Substitutions in a minibinder against a SnoaL-like domain-containing protein

Target, a SnoaL-like domain-containing protein: MNNQLEQNKINAIAFYKTMFDGEPEKAIKLYVGDEYRQHNPMVADGKAGIIEYFTRMKKEYPIKEVKFVRAIAQGDLVAMHTHQIWGEPDNKEYVTMDFFRFDENNKIVEHWDSIQEVIKNTKSGRTMY

Starting binder: SDEDKIEKTKATIKTLVEVPKDDPKLEIGLTEKALEKNLAKLGIDPDDPDVVALKAIVKAQEERRKRRRQ

Co-folded model of the target and the binder:
């Protein structure tokens, strides 16, 4: 069970990184199961939807980076905290909070997130990541 | 298939080595022993530079876990 949870965390990280590197078809082949249920309002449902989204994102933000701040796994879920730097043209940064649901083969089958633009000057003096 | 598992494992190792690390608290939870066992089972070259790099990351994370439990 702990080995299963750690494998799910590894696979979520590798999936996300592969998507951000502009290889969405590879990410689907390696890390996604029989379906991909999507809850982000800007992304169409299914495998085709997330491929379309990241294909468009690659064109708009060709040099972008995702950093993995922390991740937690329990049951069939991985919770992920990312810091993303989208680069040109607007150089905006984002923090995301994501959940991924996994099947029994350590493949992703469902995704939710919340995304917030980074504000550098915070009341606490701490970063958002 | 075994070929698919090998392809996935090699791609995952490369990705984990390349992932930028902003916070040293990101833990993958692997041990060096578990990693070596899995690689040997799949016949992956233990001297591959990505494997060597990942083993170092895993070893460092394993040592941090041990210190936290003291």
């Amino acid at each position: 069970m702990n080995n299963q949870l750690e494998q799910n965390k590894i696979n979520a990280i590798a999936f996300y990184k592969t998507m951000f590197d502009g290889e969405p078809e590879k990410a689907i082949k390696l890390y996604v199961g029989d379906e991909y249920r999507q809850h982000n309002p800007m992304v169409a449902d299914g495998k085709a939807g997330i491929i379309e989204y990241f294909t468009r994102m690659k064109k708009e933000y060709p040099i972008k980076e995702v950093k993995f701040v922390r991740a937690i796994a329990q049951g069939d879920l991985v919770a992920m905290h990312t810091h993303q730097i989208w680069g040109e043209p607007d150089n905006k940064e984002y923090v995301t909070m994501d959940f991924f649901r996994f099947d029994e083969n350590n493949k992703i089958v469902e995704h939710w997130d919340s995304i917030q633009e980074v504000i550098k000057n915070t009341k606490s003096g701490r970063t958002m990541y | 298939s075994d070929e698919d598992k090998i392809e996935k494992t090699k791609a995952t190792i490369k990705t984990l080595v390349e992932v930028p690390k902003d916070d040293p608290k990101l833990e993958i939870g692997l041990t060096e022993k578990a990693l070596e066992k899995n690689l040997a089972k799949l016949g992956i070259d233990p001297d591959d530079p990505d494997v060597v790099a990942l083993k170092a990351i895993v070893k460092a994370q394993e040592e941090r876990r041990k210190r936290r439990r003291q």

All structures and changes in binding described here were computed, not measured.

1. The first mutant changed binder Asp23 to Asn and Ile28 to Ala, both in a loop. Asp23 had formed a salt bridge with target Arg70, and Ile28 had rested against target Ile10. The prediction was a large loss, so the starting binder remained the working design. The mutant could not be placed reliably on the target. Alanine may have been too small to steady the loop, though the two effects were not separated.

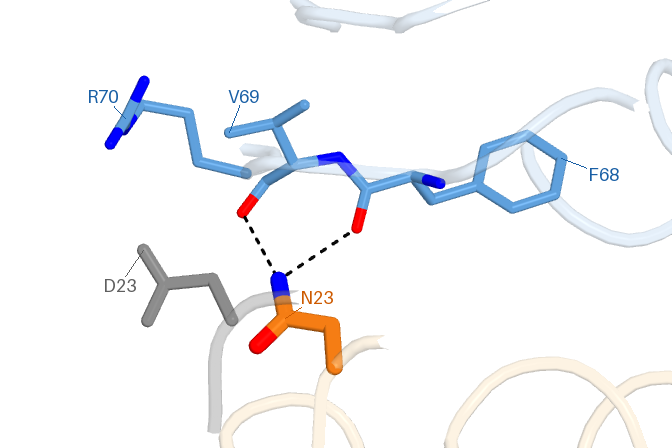
Asp23 to Asn, with the old side chain gray, the new one orange, and target Phe68, Val69 and Arg70 blue. Only one of the repeated predictions is pictured each time, with dashes for its possible hydrogen bonds; the text counts only contacts that most of the models share.

2. Binder Thr12, in the first helix, went to Tyr, and Ile28 to His. Thr12 had hydrogen-bonded to target Tyr31, while Ile28 had touched target Ile10. This pair came out far behind in the prediction, with no dependable bound structure. Tyrosine was perhaps too bulky for threonine's place, and histidine too polar for isoleucine's.

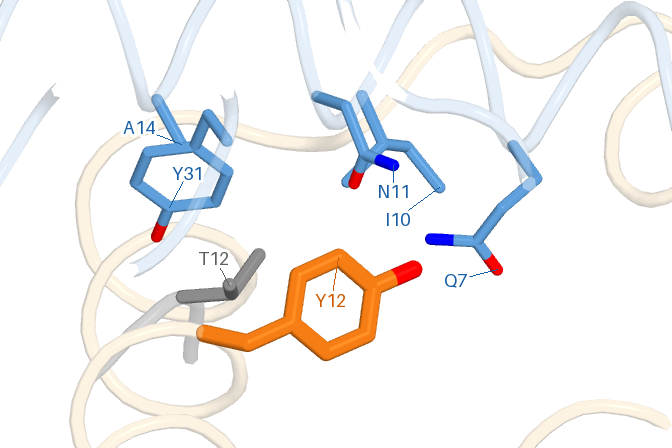
Thr12 to Tyr, overlaid on the working design near target Ile10, Asn11, Ala14 and Tyr31.

3. Late in the binder's first helix, Val19 was changed to Ala and Asp22 to Glu. Val19 had lain against target Lys17 and Phe68, and Asp22 had paired with target Lys67. The substitutions were predicted to diminish binding sharply, and left the binder's position uncertain. Alanine offers less nonpolar surface, and glutamate may have carried the same charge too far out.

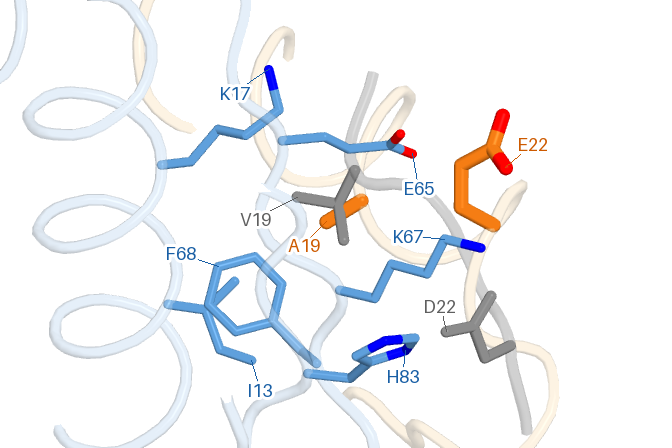
Val19 to Ala and Asp22 to Glu, with target Ile13, Lys17, Lys67 and Phe68.

4. Thr12 to Trp and Asp23 to Phe replaced the binder's polar partners for target Tyr31 and Arg70, respectively. The modelled interface deteriorated severely, and no contacts could be trusted. Either large ring might have crowded a site that had held a small polar group.

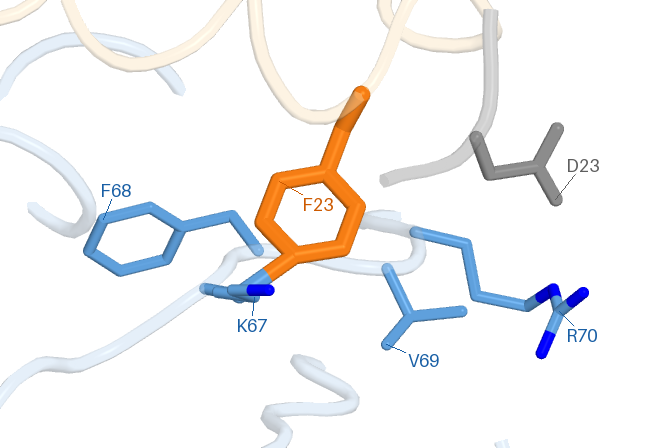
Asp23 to Phe beside target Lys67, Phe68, Val69 and Arg70.

5. Binder Leu16, which had met target Ile10 from the first helix, became Met, and Leu26, which had met target Phe68 and Arg70 from the loop, became Ala. A large predicted loss followed, without a convincing placement. Alanine probably could not fill leucine's space, and flexible methionine may have added to the cost.

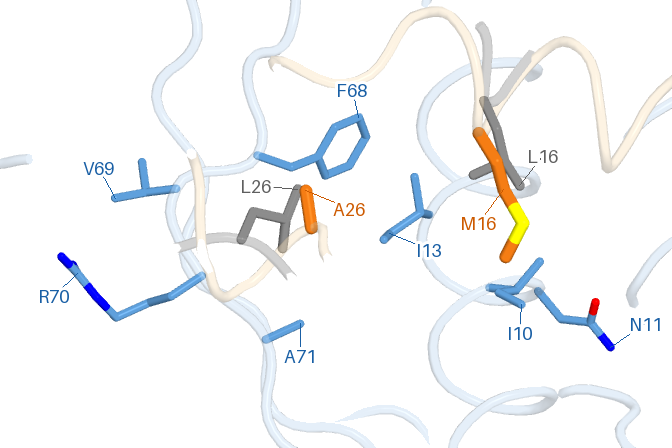
Leu26 to Ala and Leu16 to Met, overlaid on the working design near target Ile10, Ile13, Phe68 and Arg70.

6. The binder's first helix took Glu7 to Trp and Thr12 to Leu. Glu7 had made a salt bridge to target Lys29 and touched target Leu30, and Thr12 had bonded to target Tyr31. The mutant fell far behind in the prediction. Its bound arrangement was unresolved, but neither new side chain could reproduce the old polar interaction, a plausible cause.

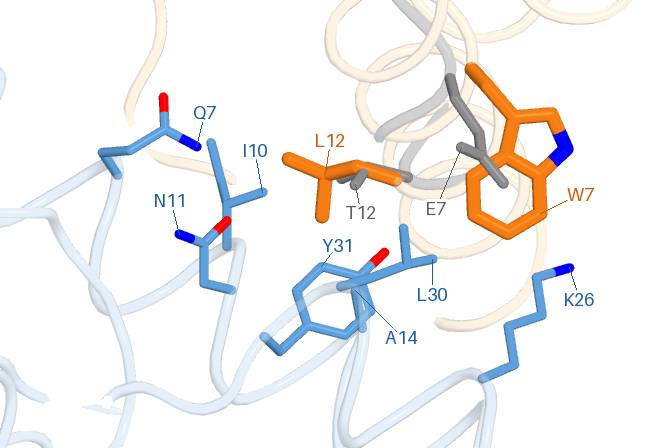
Thr12 to Leu and Glu7 to Trp, overlaid on the working design near target Ala14, Lys26, Leu30 and Tyr31.

7. In the binder's loop, Leu26 went to Phe and Gly29 to Ala. Leu26 had contacted target Phe68 and Arg70, and the Gly29 backbone had hydrogen-bonded to target Glu6. Binding was predicted to diminish, and no reliable complex emerged. The ring may have fitted poorly, or alanine may have resisted a backbone shape open to glycine.

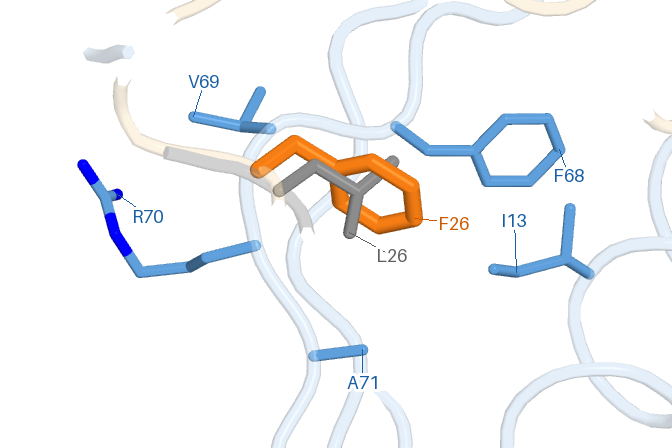
Leu26 to Phe among target Ile13, Phe68, Arg70 and Ala71.

8. Ala11 to Ser and Glu18 to Met altered the binder's first helix. Ala11 had grazed target Lys26, Leu30 and Tyr31, and Glu18 had sat near the like charge of target Asp21. The prediction was essentially unchanged, and neither substitution was kept. Ser11 hydrogen-bonded to target Lys26 and Met18 brushed target Lys17, but binder Val19 lost its packing against that same Lys17. These changes may have cancelled out.

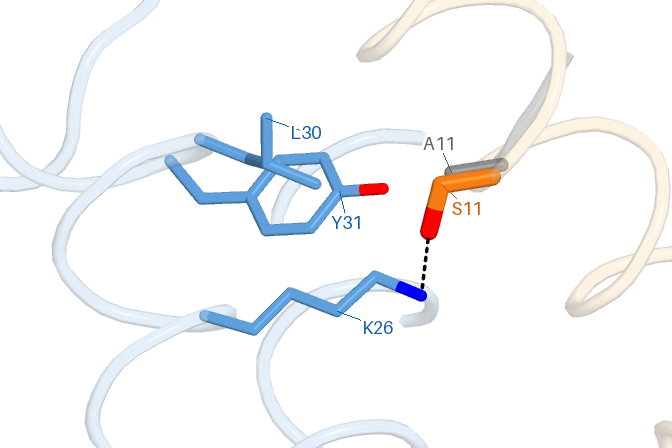
Ala11 to Ser facing target Lys26, Leu30 and Tyr31.

9. Binder Leu16, the neighbour of target Ile10, was changed to Thr, and Leu26, the neighbour of target Phe68 and Arg70, to Ile. The modelled interface deteriorated greatly, leaving no trustworthy contacts. Both replacements branch closer to the backbone than leucine, so shape may have mattered along with threonine's polarity.

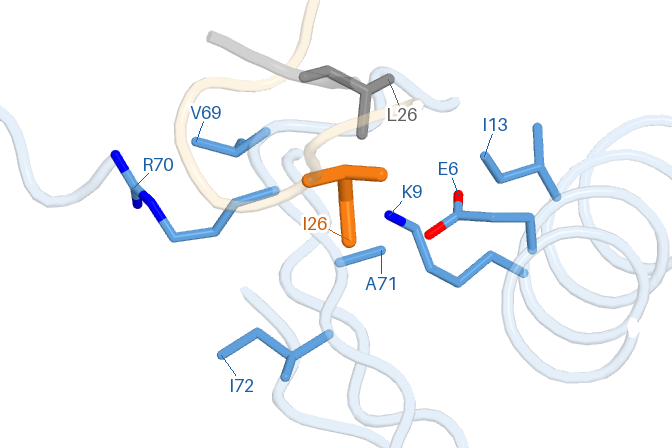
Leu26 to Ile, overlaid on the working design near target Lys9, Ile13, Arg70 and Ala71.

10. Ile28 to Lys and Leu30 to Val changed two binder loop residues that had both leaned on target Ile10. The predicted loss was large, and the starting binder was still the working design. No clear binding mode appeared. A charged residue and a shorter one probably made a poorer cover for this nonpolar spot.

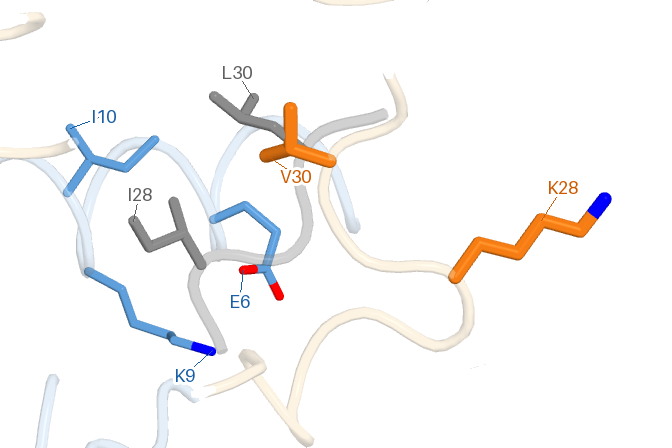
Ile28 to Lys and Leu30 to Val, overlaid on the working design near target Glu6, Lys9 and Ile10.

11. Binder Asp23, the salt-bridge partner of target Arg70, became Asn, while Asn38, in the second helix and without a stable target contact, became Lys. Together they were predicted to boost binding greatly, and this mutant became the working design. Asn23 exchanged the salt bridge for hydrogen bonds to the backbone of target Phe68 and Val69, and Lys38 just reached target Gln7. Binder Lys8, Thr12 and Thr15 gained contacts with target Leu30, Tyr31 and Ile13, respectively, though binder Ile28 slipped off target Ile10. An amide can both donate and accept hydrogen bonds, which may suit the edge of a target strand. Asn23 had also been in mutant 1, so Ala28 looked the likelier cause of that loss, but the gain here could not be assigned to Asn23 alone.

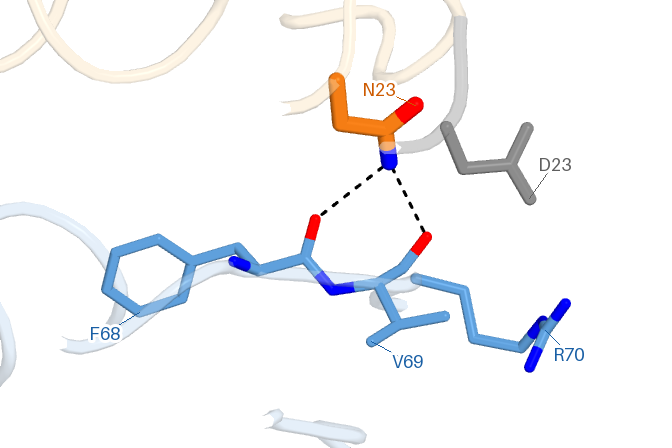
Asp23 to Asn alongside target Phe68, Val69 and Arg70.

12. Binder Ala11 went to Gly and Asn23 to Leu. Ala11 had lightly touched target Lys26, Leu30 and Tyr31, and Asn23 had bonded to the backbone of target Phe68 and Val69. The pair came out far behind the working design in the prediction and had no credible placement. Leucine's side chain cannot make those bonds, and glycine may have loosened the helix.

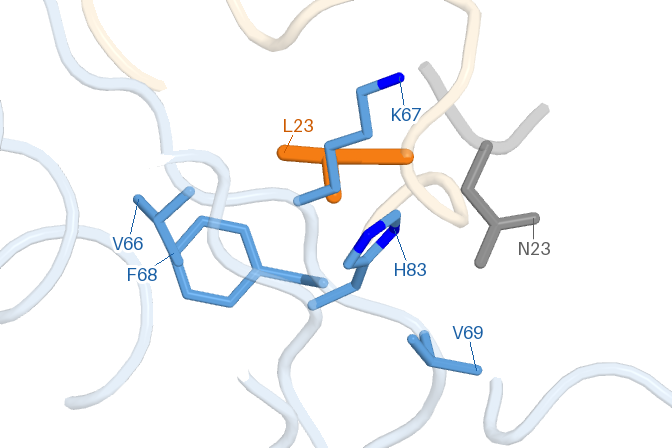
Asn23 to Leu, overlaid on the working design near target Lys67, Phe68 and Val69.

13. Binder Glu7, which had engaged target Lys29 and Leu30, was changed to Asp, and Leu16, which had touched target Ile10, to Ile. The result was a predicted loss. Asp7 held no lasting contact, probably for lack of reach, whereas Ile16 met target Ile10 and Ile13. Binder Asn23, Leu26 and Lys38 gained contacts, but Thr12 lost its backbone hydrogen bond to target Tyr31 and Thr15 left target Ile13. The losses along the first helix apparently outweighed the gains.

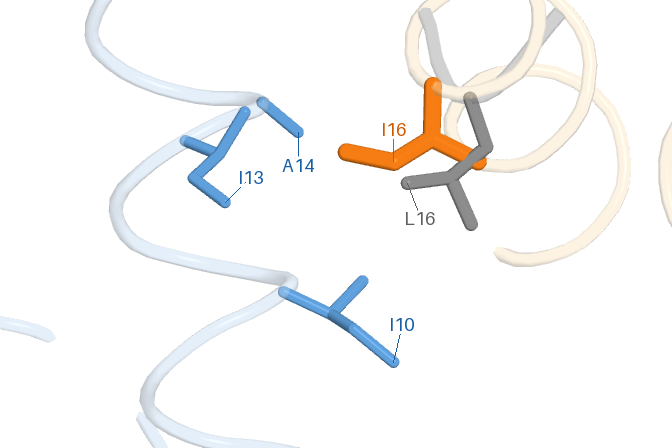
Leu16 to Ile with target Ile10, Ile13 and Ala14.

14. The binder's first helix took Lys5 to Glu and Ala11 to Val. Lys5 had made no consistent target contact, and Ala11 had only skimmed target Lys26, Leu30 and Tyr31. The modelled interface improved, and both substitutions entered the working design. Val11 settled against target Leu30 and Tyr31, and binder Ile28 regained target Ile10. Valine plausibly filled space that alanine had left open. Glu5 found no target partner, although an indirect contribution remained possible.

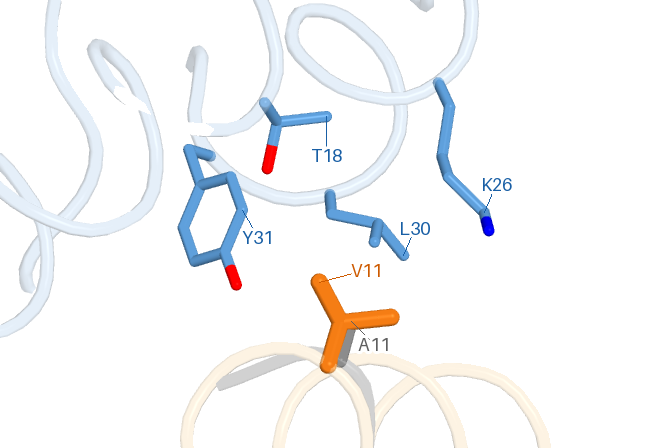
Ala11 to Val near target Thr18, Lys26, Leu30 and Tyr31.

15. Binder Lys8 went to Leu and Val11 to Ala. Both had rested on target Leu30 and Tyr31, with Lys8 also near the like charge of target Lys107. The mutant came out behind in the prediction and was dropped. Leu8 kept the packing without the charge, but Ala11 made only glancing contact, and binder Ile28 again lost target Ile10. This supported a role for valine's bulk without isolating it.

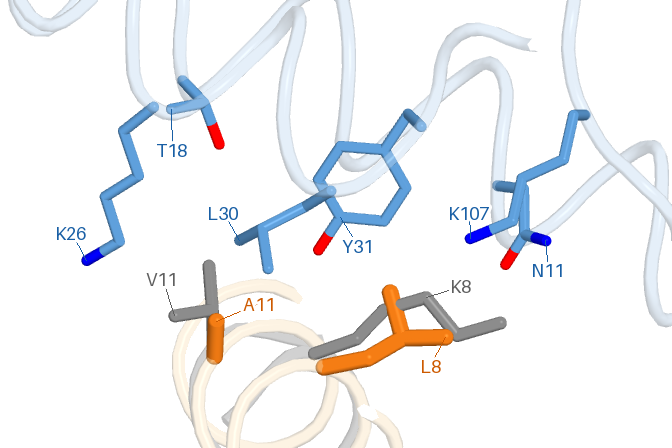
Lys8 to Leu and Val11 to Ala, with target Lys26, Leu30, Tyr31 and Lys107.

16. Pro20 to Leu, in the binder's first helix, was paired with Ala60 to Glu, in its third. Neither old residue had held a stable target contact. There was a predicted gain, and both were carried forward. Neither new residue engaged the target, but binder Val11, Val19 and Asn23 gained packing against target Lys26, Lys17 and Lys67, respectively. Meanwhile binder Glu7 lost target Lys29 and Leu30, and Val11 lost target Tyr31. These mixed shifts did not explain the gain, though removing proline may have steadied the helix.

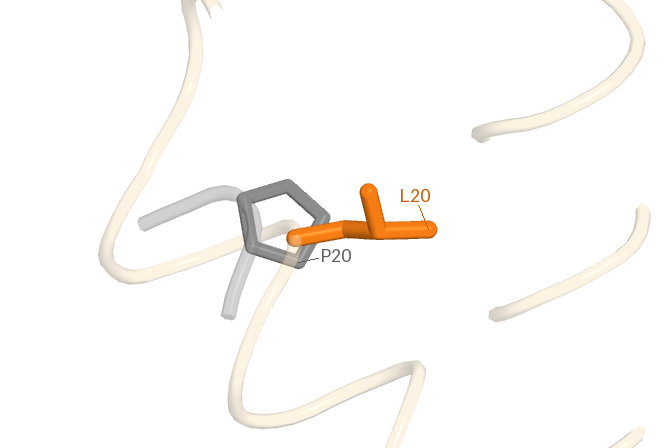
Pro20 to Leu, with no target residue near enough to draw.

The best design was mutant 16, which came out far ahead of the starting binder in the prediction. It carried Lys5 to Glu, Ala11 to Val, Pro20 to Leu, Asp23 to Asn, Asn38 to Lys and Ala60 to Glu.

Final binder: SDEDEIEKTKVTIKTLVEVLKDNPKLEIGLTEKALEKKLAKLGIDPDDPDVVALKAIVKEQEERRKRRRQ

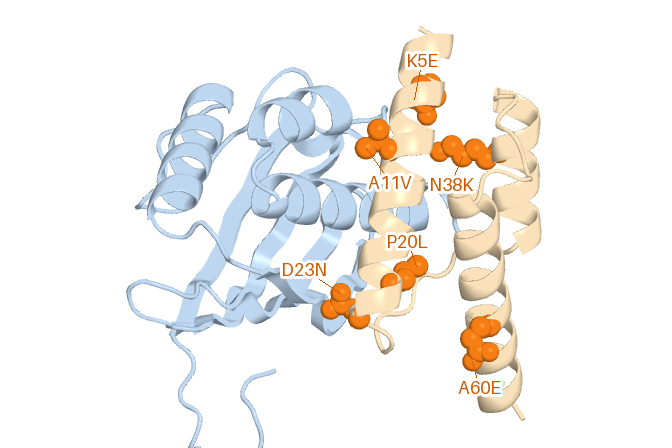
The final complex, with the target pale blue, the binder pale orange and side chains that differ from the start as orange spheres.

The predictions favored a binder whose first helix laid modestly sized side chains along the target: Val11 against target Lys26 and Leu30, Thr12 hydrogen-bonded to target Tyr31, Leu16 on target Ile10, and Val19 among target Ile13, Lys17 and Phe68. Binder Lys8 and Thr15 added packing, and Asp22 supplied a short acidic partner for target Lys67. In the loop, they favored the Asn23 amide at the backbone of target Phe68, nonpolar Leu26 on target Phe68 and Arg70, Ile28 on target Ile10, and Gly29 bonded through its backbone to target Glu6. From the second helix, Lys38 hydrogen-bonded to target Gln7.

They disfavored mutants with large side chains at binder position 12, hydrophobic ones at 23, alanine at 19, or replacements for Leu16, Leu26 or Ile28. Mutants that removed the like charges near target Asp21 or Lys107 brought no net predicted gain. Because the substitutions came in pairs, each preference at a single position remained an inference.